A nanobody against this site on a bacterial antitoxin faced a mixed chemical problem. The surface combined helices bearing charged, polar and aromatic side chains, a short stretch of strand, and a loop rich in glycine and serine that offered mostly backbone. Any polar group covered by a binder would give up its water and need a new partner. Every structure and outcome described here was computed, and none was measured.

Target sequence: MGYYKTIEGKKYDGELLDHAEKMTSGSGDGRISMADAEKLIKAVKDGDSYTDIEKDSVSYIRKNYKWTDAADEWFRAEVKKWAATK

Starting nanobody: QVQLVETGGGLVQAGGSLRLSCAASGSTSRLTKMGWFRQAPGKEREFVATIRLPLGNTYYADSVKGRFTISRDNGKNMVYLQMHSLKPEDTAIYYCAAAELFGGNGADDFDYWGQGTQVTVSS

Modelled complex:
């Protein structure tokens, strides 16, 4: 069993949510930056599969967190490319 | 739209305690965080504390850590700021704020603001 967090009865990848929380809680502008997006992609690709919980977690982070435009566009493209290889 | 109303401000002696309340009404289901800011005369509005609503993570300005506690009442869309060990430098107008997206703890990261409540700490 992996590390999960539950929000309103739905399970999410705990590591991915911890990353997003850390990336937006410090003294910076609170947006997920290009560097942050690269770390998130690495965490998504860990384990060589793209699980339903990871898909839900990615969607949650994209919907509820602030991103730089460059990071959002890049991250979306990388996730799509990764999903196509599975 | 979200409306925020602060209560609980007042005059208190140094070393004393106060509890501020913020009631949120309207379209509150999409809020991800609520928090408190303060503005002293002649100073810029500064971050005090925030709570991220889905999981309850809390963040504090260094100047208030260990003295102030932010919390939420799950049943009433209420956020509280419990203040202990108050100092004259805590004197300010305290504002409740809320946002629909997670982001930073700056004033520009919040979408909705209350009218403010005065806290005055006498020496």
């Amino acid at each position: 069993m992996g590390y999960y967090k539950t929000i309103e009865g739905k399970k999410y990848d705990g590591e991915l949510l911890d990353h997003a929380e850390k990336m937006t809680s410090g003294s910076g502008d609170g947006r997920i930056s290009m560097a942050d997006a690269e770390k998130l992609i690495k965490a998504v690709k860990d384990g060589d599969s793209y699980t339903d919980i990871e898909k839900d977690s990615v969607s949650y982070i994209r919907k509820n967190y602030k991103w730089t435009d460059a990071a959002d566009e890049w991250f979306r493209a990388e996730v799509k490319k990764w999903a196509a290889t599975k | 739209q979200v409306q925020l109303v602060e209560t609980g401000g007042g005059l208190v002696q140094a070393g004393g305690s106060l509890r501020l309340s913020c009631a949120a009404s309207g379209s509150t289901s999409r809020l991800t965080k609520m928090g408190w800011f303060r503005q002293a005369p002649g100073k810029e509005r500064e971050f005090v504390a925030t709570i991220r609503l889905p999981l309850g993570n809390t963040y504090y300005a260094d100047s208030v850590k260990g003295r102030f506690t932010i919390s939420r009442d799950n049943g009433k869309n209420m956020v509280y700021l419990q203040m202990h060990s108050l100092k004259p430098e805590d004197t300010a107008i305290y504002y409740c704020a809320a946002a629909e997206l997670f982001g930073g703890n700056g004033a520009d990261d919040f979408d909705y603001w209350g009218q403010g409540t005065q806290v005055t700490v006498s020496s």

Residues were numbered sequentially along each chain, without an antibody numbering scheme. All swaps were in the binder, and each step was compared with the working design, the best one up to that point.

## Step 1: CDR1 position 32

In the starting binder, Thr32 only grazed the target's helical Asn64. The swap p.Thr32Asn was predicted to improve binding and was carried forward.

The new amide hydrogen-bonded to Asn64, probably because it placed polar atoms farther out than threonine could. Elsewhere, binder Tyr59 gained packing against target Glu21, and Gly104 formed a backbone hydrogen bond with target Thr24. Binder Arg52 lost its packing on Glu21 and its hydrogen bonds to Thr24, so the gain may not have been purely local.

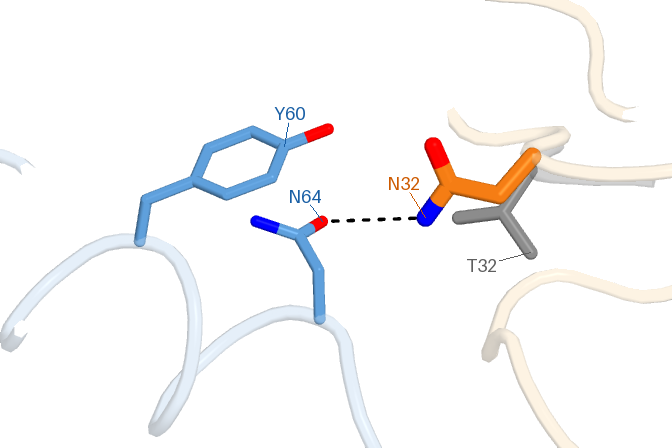
The p.Thr32Asn swap beside target Tyr60 and Asn64, with the old side chain gray, the new one orange and target residues blue. Dashes in these pictures mark polar contacts in a single prediction; the text counts only contacts that most of the models share.

## Step 2: CDR2 position 59

Next came p.Tyr59Leu, replacing a tyrosine that hydrogen-bonded to target Glu21 and lay against Glu21 and Ser25. The variant was a far poorer predicted binder.

Leucine kept only a glancing contact with Ser25. Shorter and lacking a hydroxyl, it could not serve the Glu21 carboxylate, the likely cause of the loss. Added contacts from binder Arg52 and Phe102 did not compensate, and Tyr59 stayed.

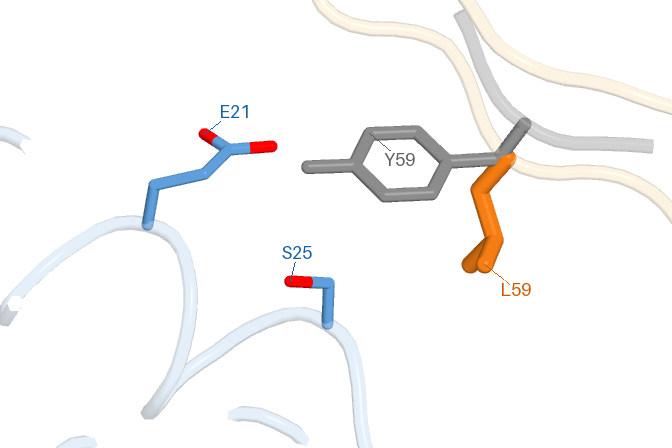
The p.Tyr59Leu swap with target Glu21 and Ser25.

## Step 3: positions 32 and 101

This step paired p.Asn32Asp with p.Leu101Phe. Asn32 had hydrogen-bonded to target Asn64, while Leu101 in CDR3 rested on Asn64 and Lys66. Together, the swaps were predicted to impair binding severely and were dropped.

No reliable pose emerged. Aspartate removed a hydrogen-bond donor and added a charge, and phenylalanine added rigid bulk near the same target residue. Either could have been responsible.

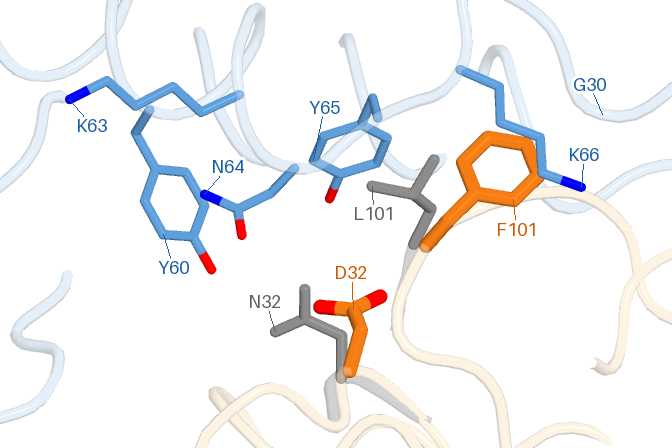
The p.Asn32Asp and p.Leu101Phe variant laid onto the earlier pose, near target Tyr60, Asn64 and Lys66.

## Step 4: positions 32 and 54

The swap p.Asn32Val replaced the amide bonded to target Asn64, and p.Pro54Leu replaced a CDR2 proline that sat against Ile7 on the target's strand. A much poorer predicted binder resulted, leaving the working design unchanged.

The nanobody could not be placed with confidence. Valine's side chain cannot hydrogen-bond, and leucine lacks proline's backbone constraint, but the two effects were not separable.

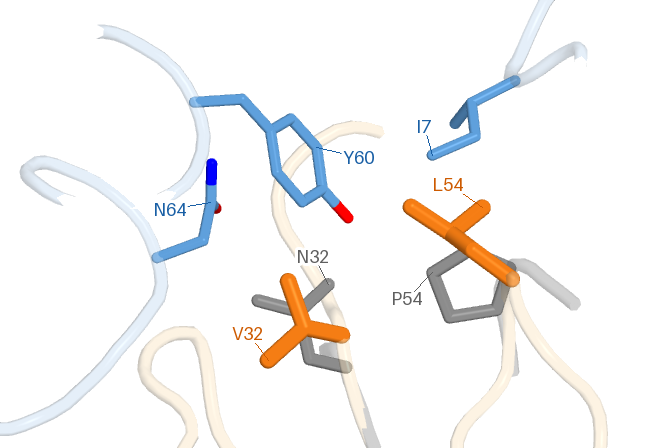
The p.Asn32Val and p.Pro54Leu swaps with target Ile7, Tyr60 and Asn64.

## Step 5: positions 59 and 101

Here p.Tyr59Lys accompanied p.Leu101Thr. Tyr59 had engaged target Glu21 and Ser25, and Leu101 had covered Asn64 and Lys66. The pair was predicted to impair binding greatly and was set aside.

The modelled pose was too uncertain to read. Lysine might in principle have paired with Glu21, but it lacked the flat ring, while threonine offered less surface than leucine. Neither swap could be blamed alone.

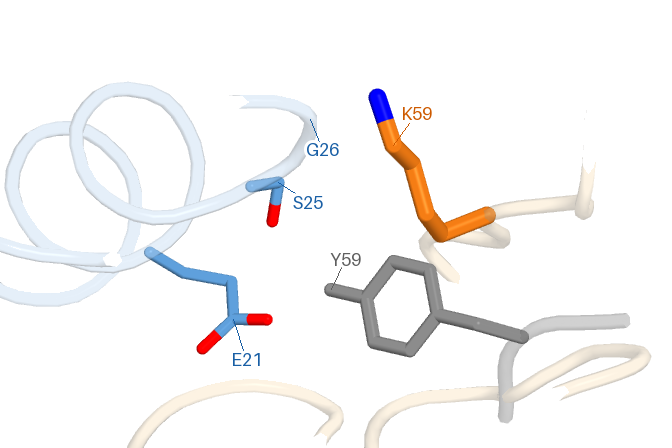
The p.Tyr59Lys swap with target Glu21, Ser25 and Gly26.

## Step 6: CDR2 position 55

In the working design, Leu55 nestled against the target's strand residues Lys5 and Ile7. With p.Leu55Asp, the nanobody became a far poorer predicted binder, so leucine was retained.

No dependable complex was found. Although Lys5 offered a positive charge, the contact was probably hydrophobic in character, and a carboxylate against Ile7 would have been costly to strip of water.

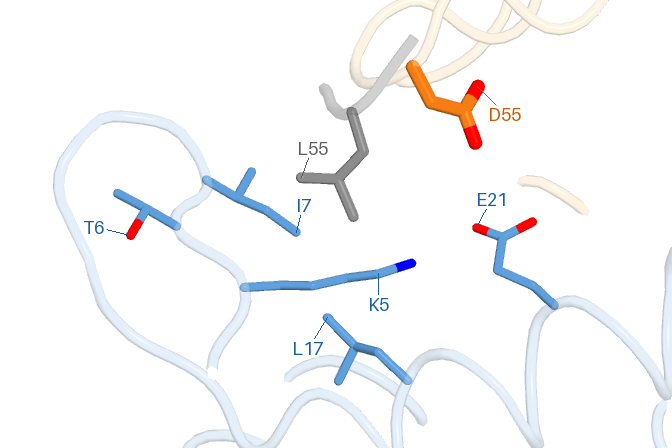
The p.Leu55Asp swap with target Lys5, Ile7 and Glu21.

## Step 7: CDR3 positions 101 and 109

The swaps p.Leu101Lys and p.Asp109Asn came together. Leu101 had packed against target Asn64 and Lys66, and Asp109 had formed a salt bridge with Lys66. The variant was a better predicted binder and became the working design.

Lys101 kept the packing on both residues, presumably through its methylene chain. Asn109 hydrogen-bonded to Lys66 in place of the salt bridge, and binder Tyr59 lost its packing on target Glu21. These contacts did not explain the gain or assign it to either swap, though the salt bridge was evidently dispensable in this combination.

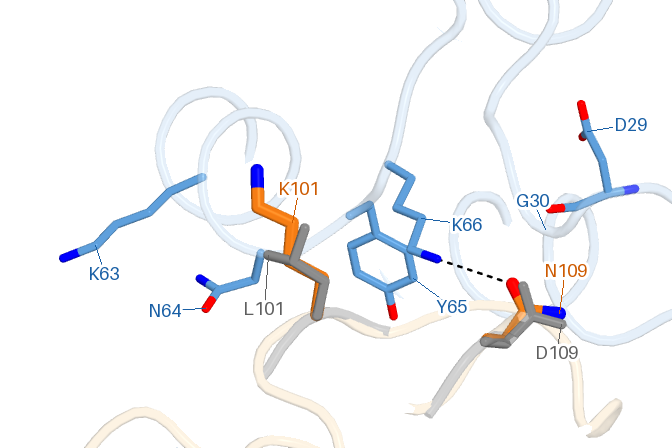
The p.Leu101Lys and p.Asp109Asn swaps with target Asp29, Asn64 and Lys66.

## Step 8: CDR3 position 102

Phe102 lay against target Tyr60, Asn64 and Tyr65, with its backbone hydrogen-bonded to that of Asn64. Introducing p.Phe102Asn was predicted to impair binding, and phenylalanine was kept.

Asn102 made backbone hydrogen bonds with Asn64 and Lys66, but its packing shrank to Tyr65. Binder Asn32 gained packing on Asn64, and Arg52 regained hydrogen bonds to target Thr24, while Gly104 lost its own. A small amide probably filled this partly aromatic surface less well than a phenyl ring.

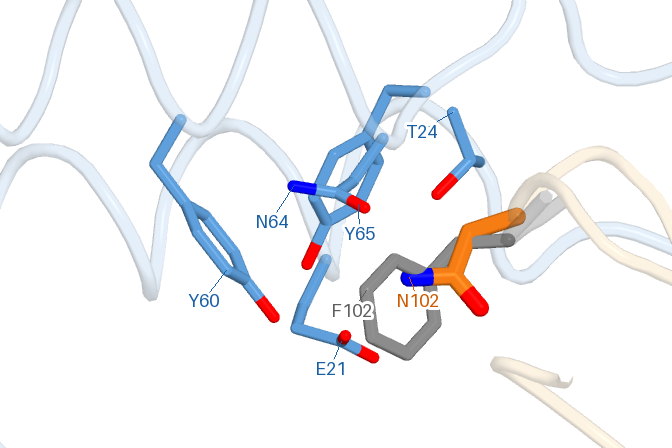
The p.Phe102Asn swap with target Tyr60, Asn64 and Tyr65.

## Step 9: CDR3 positions 103 and 105

This step combined p.Gly103Leu and p.Asn105Trp. Gly103 had brushed target Thr24, Ser25 and Gly30, and Asn105 had just reached Ser25. The combination made a much poorer predicted binder and went no further.

It yielded no trustworthy pose. The added bulk may have crowded the target's loop, or CDR3 may have needed glycine's flexibility at 103.

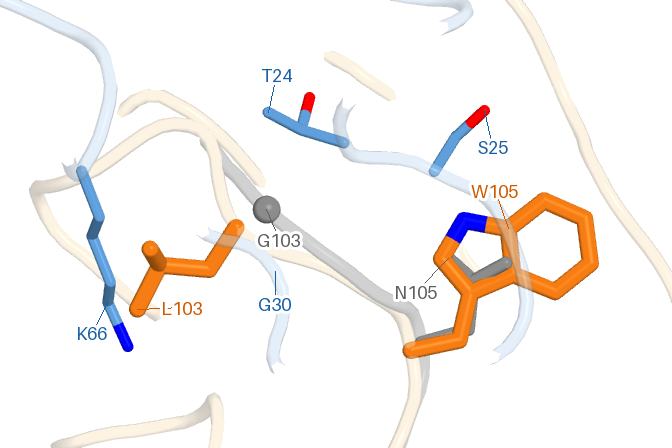
The p.Gly103Leu and p.Asn105Trp variant laid onto the earlier pose, near target Thr24, Ser25 and Gly30.

## Step 10: CDR2 position 54

Pro54, which rested on target Ile7, was changed alone by p.Pro54Val. This was predicted to impair binding sharply, and proline remained.

The binder's position became uncertain. Valine is nonpolar and similar in size, so hydrophobicity alone seemed insufficient. Proline's ring may have held CDR2 in shape, an inference also consistent with the leucine variant in step 4.

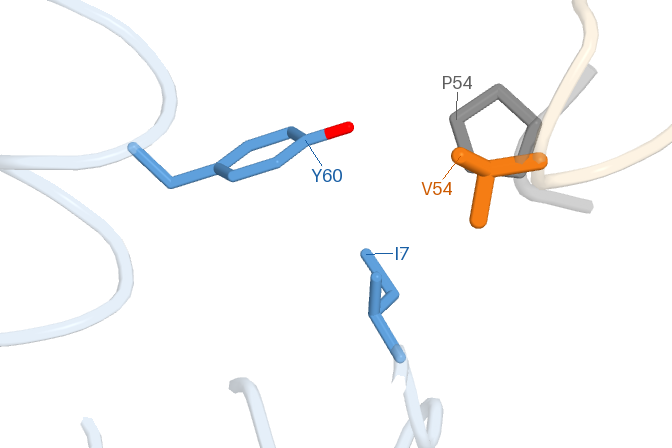
The p.Pro54Val swap with target Ile7 and Tyr60.

## Step 11: positions 55 and 104

The swap p.Leu55Ala shortened the side chain touching target Lys5 and Ile7, and p.Gly104Asp replaced a CDR3 glycine whose backbone bonded to target Thr24. The double variant was a far poorer predicted binder and was discarded.

No convincing pose was obtained. Alanine would have removed most of the strand packing, while aspartate brought negative charge toward a loop containing target Asp29. Their separate contributions remained unknown.

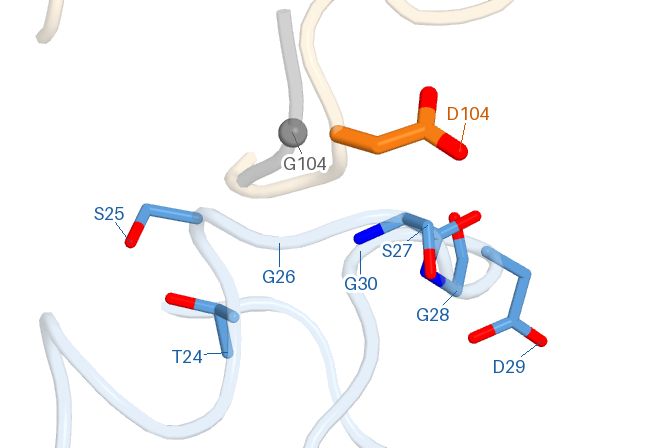
The p.Gly104Asp swap laid onto the earlier pose, beside the target stretch from Thr24 to Gly30.

## Step 12: position 102 again

The swap p.Phe102Ile put a branched aliphatic group where the ring had met target Tyr60, Asn64 and Tyr65. The result was a poorer predicted binder, and it was not adopted.

Like asparagine, isoleucine made backbone hydrogen bonds with Asn64 and Lys66 but packed only against Tyr65. That a polar and a nonpolar replacement both lost ground suggested that the ring's size and shape mattered.

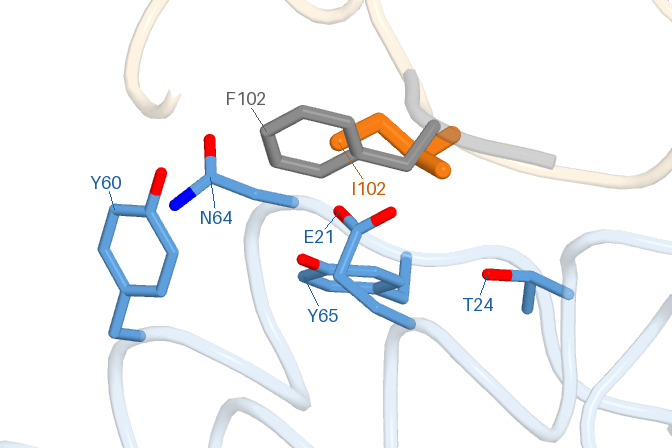
The p.Phe102Ile swap with target Tyr60, Asn64 and Tyr65.

## Step 13: CDR3 position 104

Gly104 met the target through its backbone hydrogen bond to Thr24. The single swap p.Gly104Gln was predicted to improve binding greatly, and it entered the working design.

Gln104 lay along target Thr24, Gly26, Gly28 and Gly30, hydrogen-bonding to the Gly30 backbone through both its main chain and its side chain. A long, neutral amide probably suited a loop whose glycines left its backbone accessible.

The binder's framework Phe47 also gained contact with target Ser27, and Arg52 recovered hydrogen bonds to Thr24. The gain came even though Arg52 lost its salt bridge with target Glu21 and Phe102 lost its packing on Tyr60.

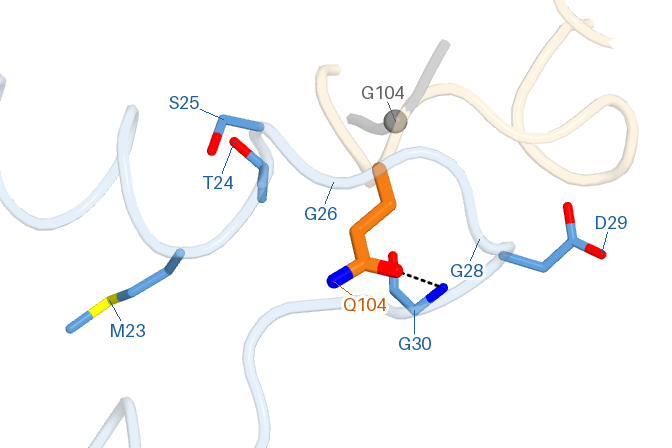
The p.Gly104Gln swap with target Thr24, Gly26, Gly28 and Gly30.

## Step 14: the ring at position 102

Phe102 now packed against target Asn64 and Tyr65 and made backbone hydrogen bonds with Asn64 and Lys66. Adding a hydroxyl through p.Phe102Tyr gave a poorer predicted binder, so the working design stood.

Tyrosine kept the same contacts, which therefore did not explain the loss. Its hydroxyl may have been crowded or poorly solvated.

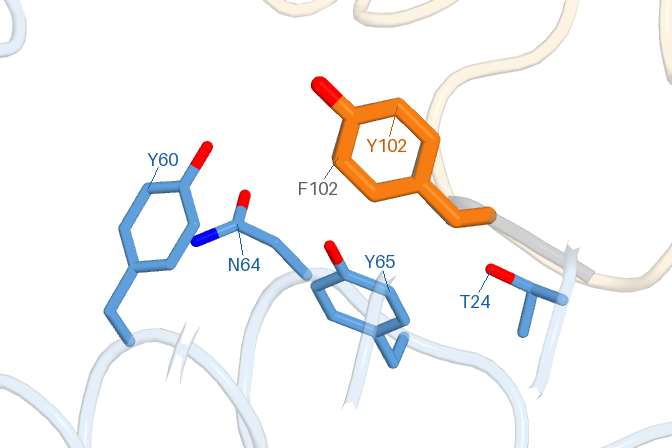
The p.Phe102Tyr swap with target Thr24, Tyr60, Asn64 and Tyr65.

## Step 15: CDR3 position 110

The swap p.Phe110Met changed a residue with no persistent target contact. It was predicted to impair binding markedly and was not kept.

Methionine made no lasting contact either, and binder Arg52 lost its packing on target Glu21. That seemed too little to account for the outcome. Phe110 may have supported the fold of CDR3 from within the nanobody.

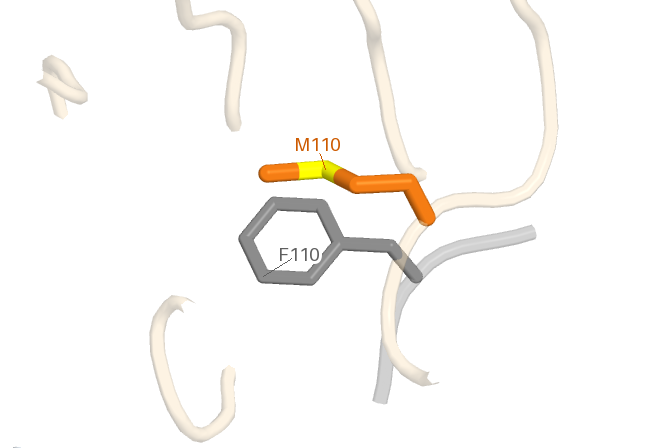
The p.Phe110Met swap, with no target residue close enough to be drawn.

## Step 16: positions 52 and 102

This step joined p.Arg52Phe to p.Phe102Ile. Arg52 in CDR2 had packed against target Glu21 and hydrogen-bonded to Thr24 and Tyr65, while Phe102 had engaged Asn64, Tyr65 and Lys66. The variant was a far poorer predicted binder and was dropped.

No pose could be assigned confidently. Isoleucine alone had cost less in step 12, hinting that the loss of arginine's hydrogen-bond donors added to the damage, although that comparison involved an earlier working design.

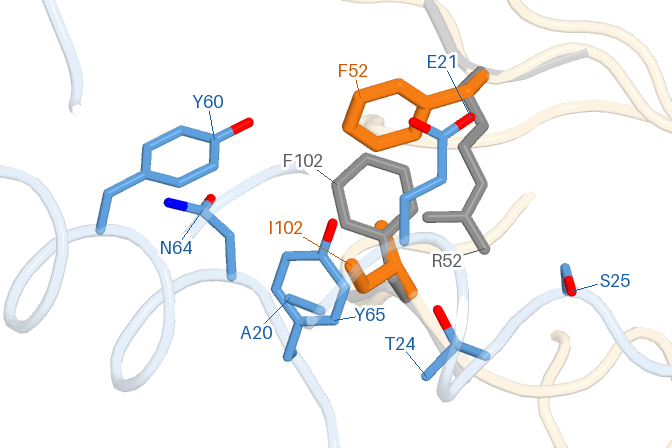
The p.Arg52Phe and p.Phe102Ile variant laid onto the earlier pose, near target Glu21, Thr24, Asn64 and Tyr65.

## The final design

The best design overall came from step 13 and carried p.Thr32Asn, p.Leu101Lys, p.Gly104Gln and p.Asp109Asn. It was a far better predicted binder than the start, with a confidently modelled interface.

Final nanobody: QVQLVETGGGLVQAGGSLRLSCAASGSTSRLNKMGWFRQAPGKEREFVATIRLPLGNTYYADSVKGRFTISRDNGKNMVYLQMHSLKPEDTAIYYCAAAEKFGQNGADNFDYWGQGTQVTVSS

In this complex, binder residues 105 to 109 hydrogen-bonded along the target stretch from Ser25 to Gly30, largely to its backbone. Asn109 now bonded to Asp29 and Gly30 rather than Lys66, and Asp108 lay close to the like-charged target Asp29.

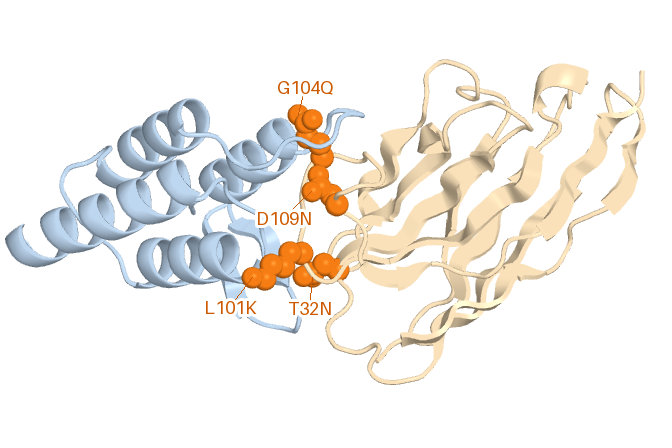
The whole final complex, with the target pale blue, the binder pale orange and side chains that differ from the start as orange spheres.

## What this target wants

The predictions favored neutral amides at polar contacts: binder Gln104 along the target's glycine-rich loop, and Asn32 facing Asn64. Around target Asn64 to Lys66, they favored a plain phenyl ring at binder position 102, with Lys101 and Asn109 supported only as a pair. In CDR2, they favored Pro54 and a hydrophobic Leu55 against the target's strand, and Tyr59's ring and hydroxyl at target Glu21. Arg52's hydrogen-bond donors near target Thr24 also appeared useful, though they were never tested alone.

The computed outcomes argued against valine at binder position 54, aspartate at 55, leucine at 59, and asparagine, isoleucine or tyrosine at 102. They also disfavored adding bulk at 103 and 105 together, and replacing Phe110 with methionine despite its lack of target contact. Overall, the predictions favored preserving the nonpolar contacts and likely loop supports while offering hydrogen-bond partners to the target's exposed backbone.